The target is the head-to-tail adaptor from an unclassified member of the Caudoviricetes; its sequence, possibly one domain of the protein, is: MHYFPNHVVTVVEAEIAAIKSTLARPEGEDVSRMARQRAASMLTRGEIESHEYPSAVIGQARDLLIEDRRKGGPAWCVFRQEWRVRVLQA
The binder is a nanobody, numbered here simply by position along its chain, and the first template is: QVQLAESGGGLVQPGGSLRLSCSASGGNFIFVEEGWYRQAPGKQRELVASIILGKGRITNYADSVKGRFTISRDNVEKRVYLEMNNLKPEDTAVYYCNALNAQGEYWGQGTQVTVSS

Backbone model:
């Protein structure tokens, strides 16, 4: 071991990784679809460029997860766990 | 309405190659994101590759296929391709074409890819 492998992951990077992980899970499929449709609408209306689409999906997913939190929904529950794991390891 | 159709699946030996094709019919074909998913028996469906509409040719690949698979789009023929090289038994799955725009998400019926001796 030449380096200590425990690099501090920034809070922002950990949040984004947790969102991506959540969107890949069955509990996040509806959020993923809705986030991508919202970002697609933004692109079609010219509000974003195509290179901005991936980050727009993440932003829309974050907003949708916050809404899901208010409802006590399953996507928020998965996201919170993914987030906690990544923040604690940081 | 919009219908997606996959072709190009089949049986191939390990190390071989296949090219999958996806075409769309029955409606408005402007999609923002197009891609390929796969599902092996008893496993969850997973993203293989995606491509985003635009000049930048923005693509995304599953780690397990990077360097072996290439997604591309022919804008004239309005087809999406998945070039699969150096195929491995673990690539065996039903491959689904996927497309999304502001109005909805659309799926093909799937094409079987089997990698076996």
């Amino acid at each position: 071991m030449h380096y200590f492998p425990n690099h501090v992951v920034t809070v922002v990077e950990a949040e984004i990784a947790a969102i991506k992980s959540t969107l890949a899970r069955p509990e996040g499929e509806d959020v993923s679809r809705m986030a991508r449709q919202r970002a697609a609408s933004m692109l079609t209306r010219g509000e974003i460029e195509s290179h901005e689409y991936p980050s727009a999906v993440i932003g829309q997913a974050r907003d949708l997860l916050i809404e899901d939190r208010r409802k006590g929904g399953p996507a928020w529950c998965v996201f919170r766990q993914e987030w906690r794991v990544r923040v604690l390891q940081a | 309405q919009v219908q997606l159709a996959e072709s190009g699946g089949g049986l191939v030996q390990p190390g071989g190659s296949l090219r999958l094709s996806c075409s769309a019919s029955g409606g408005n074909f402007i999609f923002v994101e197009e891609g390929w998913y796969r599902q092996a028996p008893g496993k969850q469906r997973e993203l293989v590759a995606s491509i985003i509409l635009g000049k930048g040719r923005i693509t995304n690949y599953a780690d397990s296929v990077k360097g072996r698979f290439t997604i591309s789009r022919d804008n004239v023929e309005k087809r999406v391709y998945l070039e699969m090289n150096n195929l491995k038994p673990e690539d065996t799955a039903v491959y689904y074409c996927n497309a999304l725009n502001a109005q909805g998400e659309y799926w093909g019926q799937g094409t079987q890819v089997t990698v076996s001796s």
Every structure and every verdict on binding below is computed; nothing has been measured.

The first round makes two replacements in CDR3 of the binder, Leu100His and Gly104Ser. The pair is likely a far poorer binder than the template. In the template, Leu100 lies against the target's Arg36 and Gln37, while Gly104 only grazes Gln37. With both changes, the model no longer settles on a reliable placement. Exchanging a nonpolar side chain for a more polar one at 100 may contribute, but the round cannot separate the two replacements. The template stays as it is.

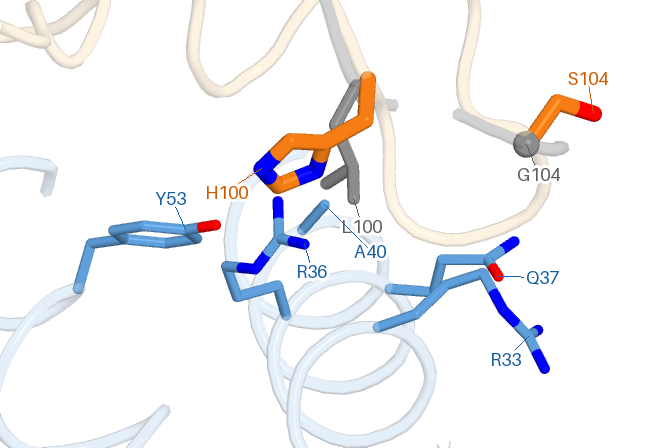
Leu100His and Gly104Ser laid onto the earlier design's pose, near target residues Arg36 and Gln37, with the old side chains gray, the new ones orange and the target's residues blue. These views use one predicted model apiece and draw its polar contacts as dashes; the text follows the consensus of the predictions, so the two can differ.

The second round tests one replacement in CDR1, Val32Thr. With it, the binder may well bind the target less avidly, by a plain margin. Val32 sits against Ala40, Leu43 and Tyr53 of the target, a largely nonpolar patch. Threonine is close to valine in size but carries a hydroxyl group, so the added polarity is a plausible reason for the loss of a dependable pose. Valine is kept.

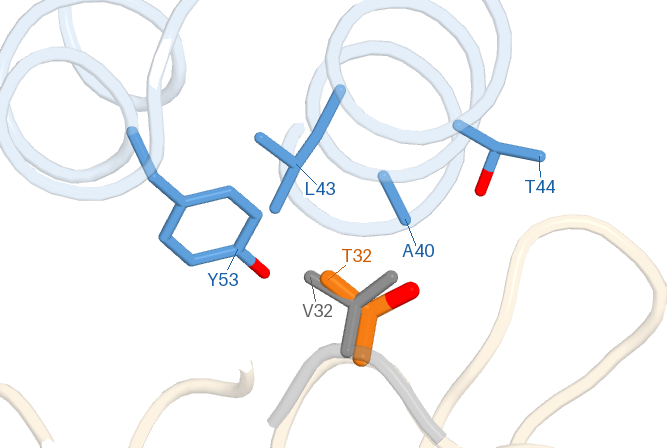
Val32Thr in CDR1, with target residues Ala40, Leu43, Thr44 and Tyr53.

The third round combines Asn98Tyr and Glu105Asp, both in CDR3. In our computational screen, the pair was predicted to weaken binding greatly. Asn98 makes only slight contact with the target's Arg36, but Glu105 forms a salt bridge with Arg36 and also lies against Arg33. Aspartate keeps the negative charge on a shorter side chain, which perhaps reaches these arginines less well. Tyr98 is much bulkier than asparagine and could equally be at fault. No trustworthy pose emerges, and neither change is carried forward.

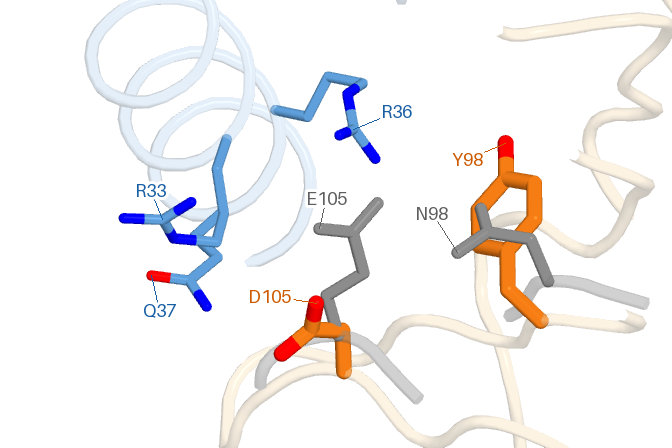
Asn98Tyr and Glu105Asp in CDR3, with target residues Arg33, Arg36 and Gln37.

The fourth round changes one CDR3 residue, Ala102Pro. Summary for Ala102Pro: a plain improvement, as predicted. Ala102 gives a backbone hydrogen bond to the target's Gln37 and touches Ser41. Pro102 keeps both and adds contacts with Ala40 and Thr44, probably because its side chain is larger than alanine's. Elsewhere, the binder's Leu53 gains a backbone hydrogen bond to Ser50, while Val32 lets go of Leu43. Pro102 enters the template.

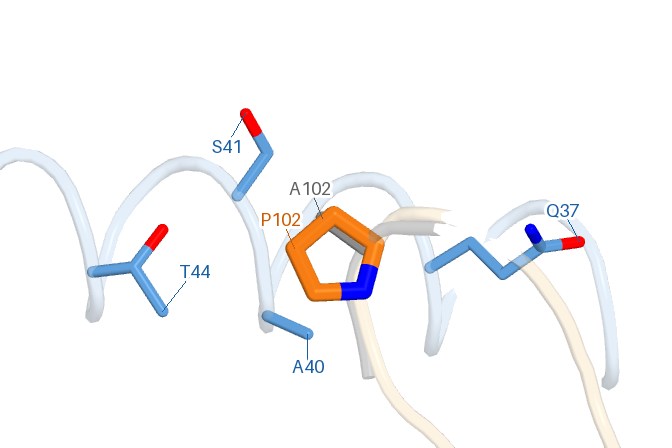
Ala102Pro in CDR3, with target residues Gln37, Ala40, Ser41 and Thr44.

The fifth round returns to that position with Pro102Ser. This is likely a poorer binder than the template, by a plain margin. Ser102 retains the backbone hydrogen bond to the target's Gln37 and the contact with Ser41, but gives up Ala40 and Thr44. The smaller, polar side chain probably covers less of the surface. The backbone hydrogen bond from Leu53 to Ser50 also disappears. Proline remains at 102.

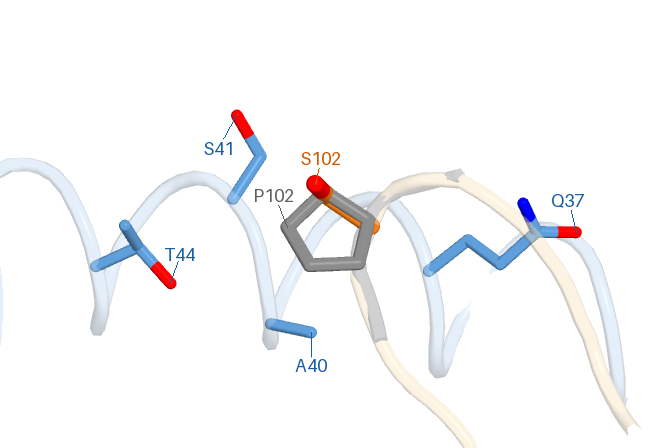
Pro102Ser in CDR3, with target residues Gln37, Ala40, Ser41 and Thr44.

The sixth round makes two replacements in CDR2, Ile52Val and Gly54Ser. With them, the binder may well bind the target less avidly, again by a plain margin. Val52 still lies against the target's Tyr53, as Ile52 does, and residue 54 still makes only slight contact with Ser50. The one recorded loss is the backbone hydrogen bond from the binder's Leu53 to Ser50. That may matter, but the contacts do not show which replacement is responsible. Both are dropped.

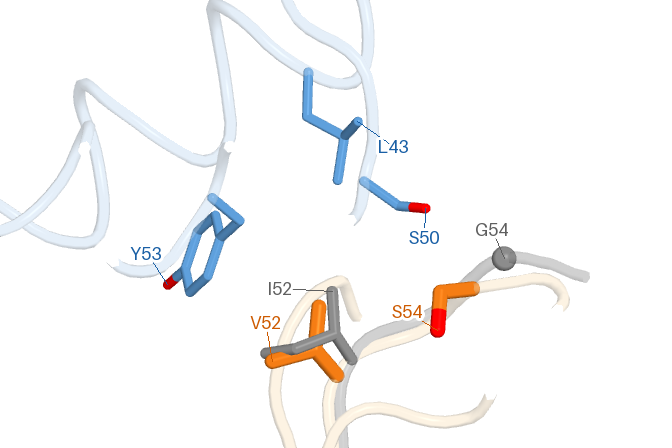
Ile52Val and Gly54Ser in CDR2, with target residues Leu43, Ser50 and Tyr53.

The seventh round pairs Ile52Leu in CDR2 with Pro102Thr in CDR3. In our computational screen, this pair was predicted to weaken binding greatly. Ile52 touches the target's Tyr53; Pro102 supplies the backbone hydrogen bond to Gln37 and contacts Ala40, Ser41 and Thr44. The model finds no dependable pose for the double variant. Threonine brings polarity to a position where proline makes several side-chain contacts, a possible reason, though Leu52 may share the blame. The template is unchanged.

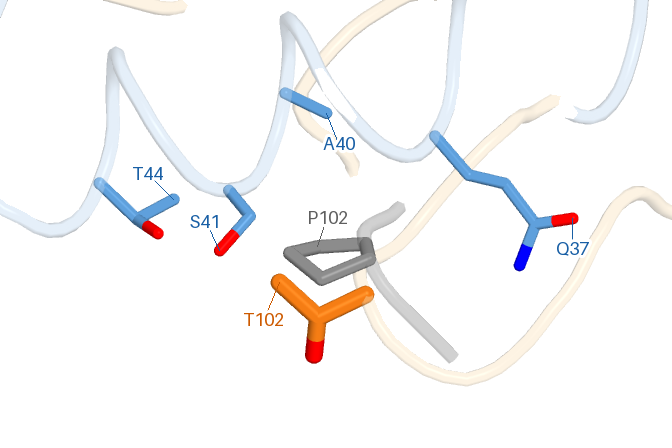
Pro102Thr laid onto the earlier design's pose, with target residues Gln37, Ala40, Ser41 and Thr44.

The eighth round introduces two leucines, Gly54Leu in CDR2 and Gln103Leu in CDR3. Summary for Gly54Leu with Gln103Leu: a large predicted setback. In the template, Gly54 comes only lightly near the target's Ser50, and Gln103 only lightly near Gln37. Contacts this slight do not explain so large a drop. The added bulk at 54 or the lost polarity at 103 may disturb the fit, but the pose is too uncertain to tell. Neither leucine is kept.

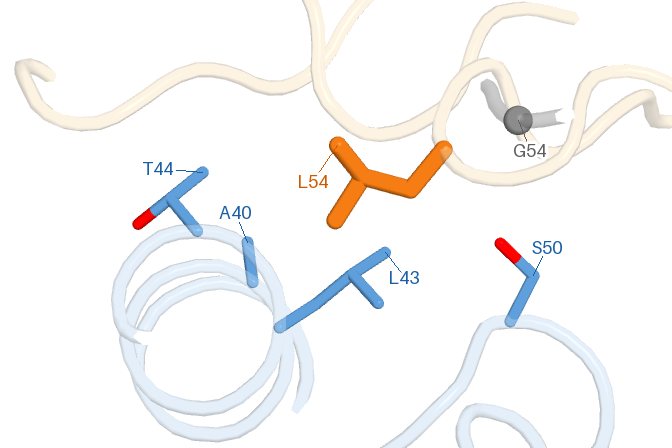
Gly54Leu laid onto the earlier design's pose, with target residues Ala40, Leu43, Thr44 and Ser50.

The ninth round joins Val32Arg in CDR1 to Leu100Ser in CDR3. The result is likely a far poorer binder than the template. Val32 rests on the target's Ala40 and Tyr53, and Leu100 on Arg36 and Gln37. Arginine puts a positive charge where a nonpolar side chain had been, and serine is both smaller and more polar than leucine. Either change could plausibly cost the reliable pose, and the round does not isolate them. Val32 and Leu100 stay.

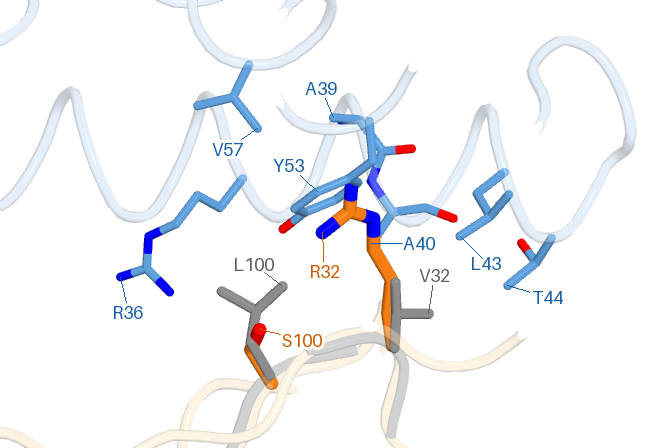
Val32Arg and Leu100Ser laid onto the earlier design's pose, with target residues including Arg36, Ala40, Leu43 and Tyr53.

The tenth round makes a single CDR2 replacement, Leu53His. With it, the binder may well bind the target just as before. Leu53 offers the target's Ser50 a backbone hydrogen bond, which His53 does not; the histidine only brushes Leu43. Meanwhile the binder's Gly56 makes a backbone hydrogen bond to Ser50, which perhaps compensates. With no predicted gain, leucine is retained.

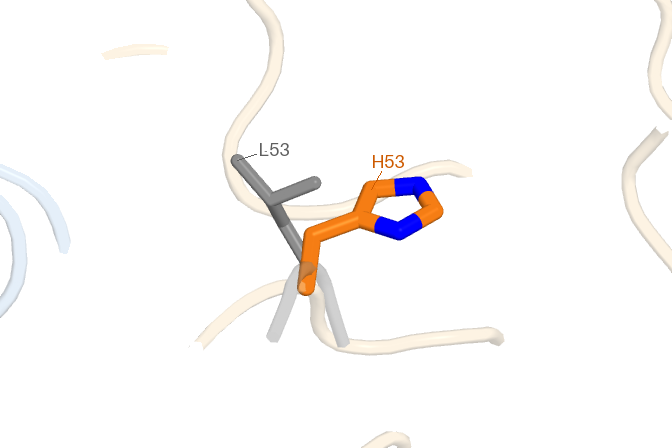
Leu53His in CDR2, with no target residue close enough to be drawn.

The eleventh round makes three replacements in CDR2: Ile52Val, Gly54Pro and Ile58Val. In our computational screen, the trio was predicted to strengthen binding, by a plain margin. Val52 keeps the target's Tyr53 and adds Ser50. Val58 keeps His51 and exchanges Ser50 for the target's Pro54. The backbone hydrogen bond from Leu53 is lost. Slightly smaller nonpolar side chains may suit this surface, but the credit belongs to the trio, not to any one member. All three join the template.

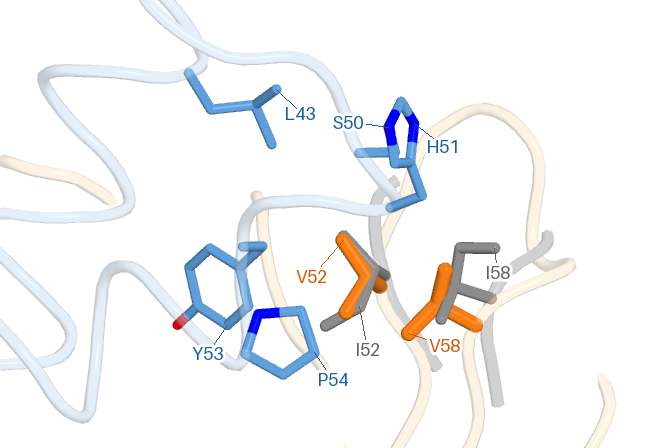
Ile52Val and Ile58Val in CDR2, with target residues Leu43, Ser50, His51, Tyr53 and Pro54.

The twelfth round changes Val32Asn and Glu33Tyr in CDR1 and Asn101Thr in CDR3. Summary for the three together: a large predicted setback. Glu33 forms a salt bridge with the target's Arg36 and hydrogen-bonds to Tyr53, while Val32 touches Ala40 and Tyr53. Asn101 makes only slight contact. Tyrosine removes the negative charge facing Arg36, and asparagine is polar where valine is not; both are likely liabilities, though they are not separated here. The template stands.

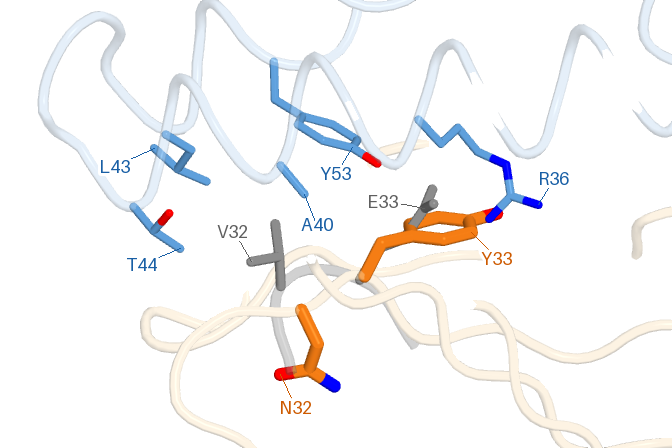
Val32Asn and Glu33Tyr laid onto the earlier design's pose, with target residues Arg36, Ala40, Leu43, Thr44 and Tyr53.

The thirteenth round pairs Phe29Leu in CDR1 with Leu53Val in CDR2. This is likely a better binder than the template, by a plain margin. Neither new side chain makes a steady contact with the target, and Phe29 made none before. The visible change is next door: the binder's Pro54 now lies against Leu43 and makes a backbone hydrogen bond to Ser50. The gain may therefore be indirect, and it cannot be assigned to one replacement. Both are carried forward.

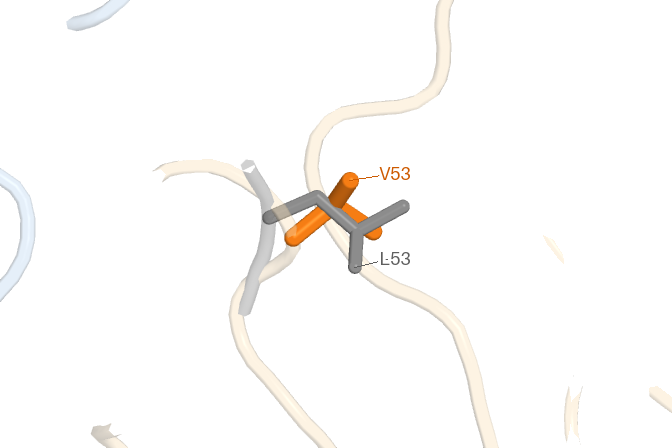
Leu53Val in CDR2, with no target residue close enough to be drawn.

The fourteenth round combines Glu33Gln in CDR1 with Leu100Phe in CDR3. With these, the binder may well bind the target far less avidly. Glutamine is nearly the size of glutamate but uncharged, so it cannot maintain the salt bridge with the target's Arg36. Phenylalanine stays nonpolar at 100 but is bulkier than leucine. The lost charge is a likely cause, although Phe100 is not cleared. No reliable pose results, and both original residues remain.

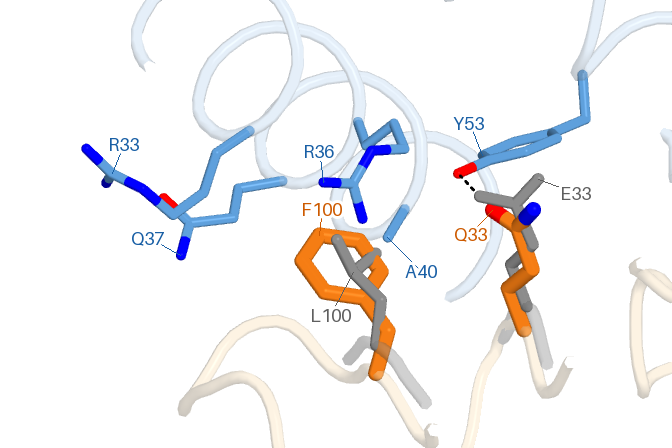
Glu33Gln and Leu100Phe, with target residues Arg33, Arg36, Gln37, Ala40 and Tyr53.

The fifteenth round tries Pro102Ser again, now in the updated template. In our computational screen, the replacement was predicted to weaken binding greatly. Here Pro102 makes its backbone hydrogen bond to the target's Gln37 and touches Ala40 and Ser41. With serine, the model cannot place the binder dependably. As before, a smaller, polar side chain probably serves this site less well. Proline is kept.

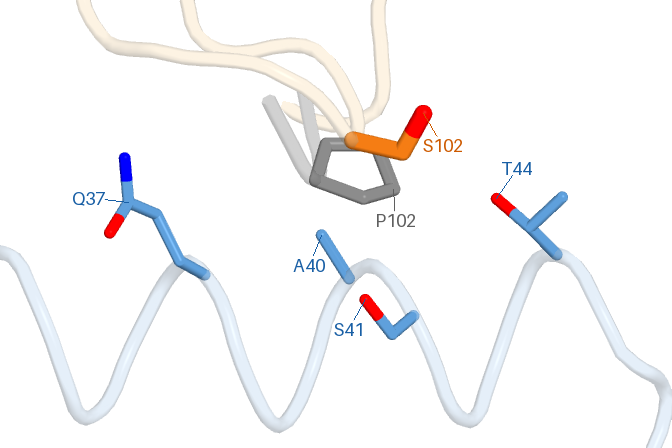
Pro102Ser in the updated template, with target residues Gln37, Ala40, Ser41 and Thr44.

The sixteenth round makes one CDR3 replacement, Gly104Phe. Summary for Gly104Phe: a large predicted setback. Despite its size, Phe104 comes no more than lightly near the target's Gln37, just as glycine does. The binder's Gln44 picks up Arg25, but Val32 loses Tyr53. A bulky aromatic group may be awkward here, yet these modest shifts do not fully explain the size of the drop. Glycine remains.

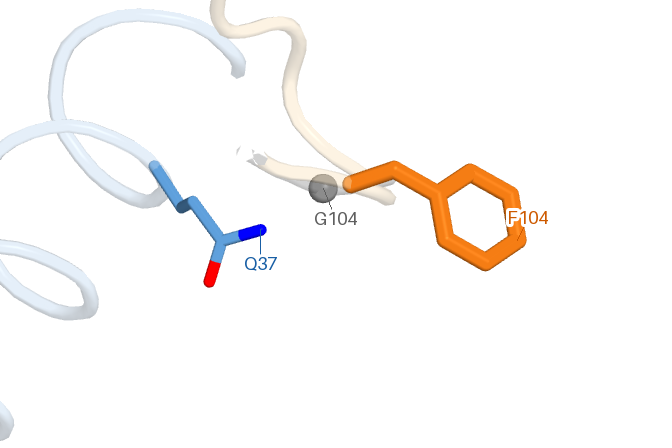
Gly104Phe in CDR3, with target residue Gln37.

The best design overall is therefore the template from the thirteenth round, predicted to bind far better than the starting nanobody: QVQLAESGGGLVQPGGSLRLSCSASGGNLIFVEEGWYRQAPGKQRELVASIVVPKGRVTNYADSVKGRFTISRDNVEKRVYLEMNNLKPEDTAVYYCNALNPQGEYWGQGTQVTVSS

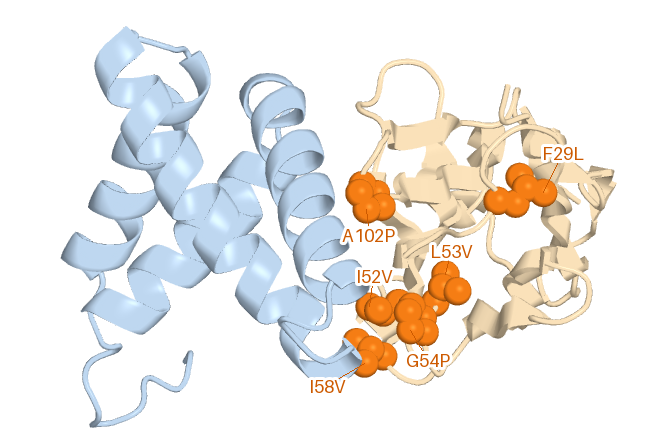
The whole final complex, with the target pale blue, the binder pale orange and the side chains that differ from the start shown as orange spheres.

The predictions favor a binder that matches this target's mix of positive charge and nonpolar surface. Glutamates at 33 and 105 face the target's Arg33 and Arg36; every change tried there fared far worse, though always alongside another. Position 32 wants a nonpolar side chain against Ala40 and Tyr53: threonine alone was worse, and arginine and asparagine failed in combinations. Leucine is the safest choice at 100, since histidine, serine and phenylalanine all failed, again in company. Proline at 102 has the clearest support, having beaten alanine and serine in single replacements. In CDR2, valines at 52 and 58 with proline at 54 work as a set, while position 53 appears tolerant. Glycine at 104 is best left alone. In the framework, Gln44 against Pro26 and Arg45 paired with Glu29 complete the modelled interface. Above all, avoid removing the acidic charges, adding polarity at 32 or 102, or placing a large aromatic at 104.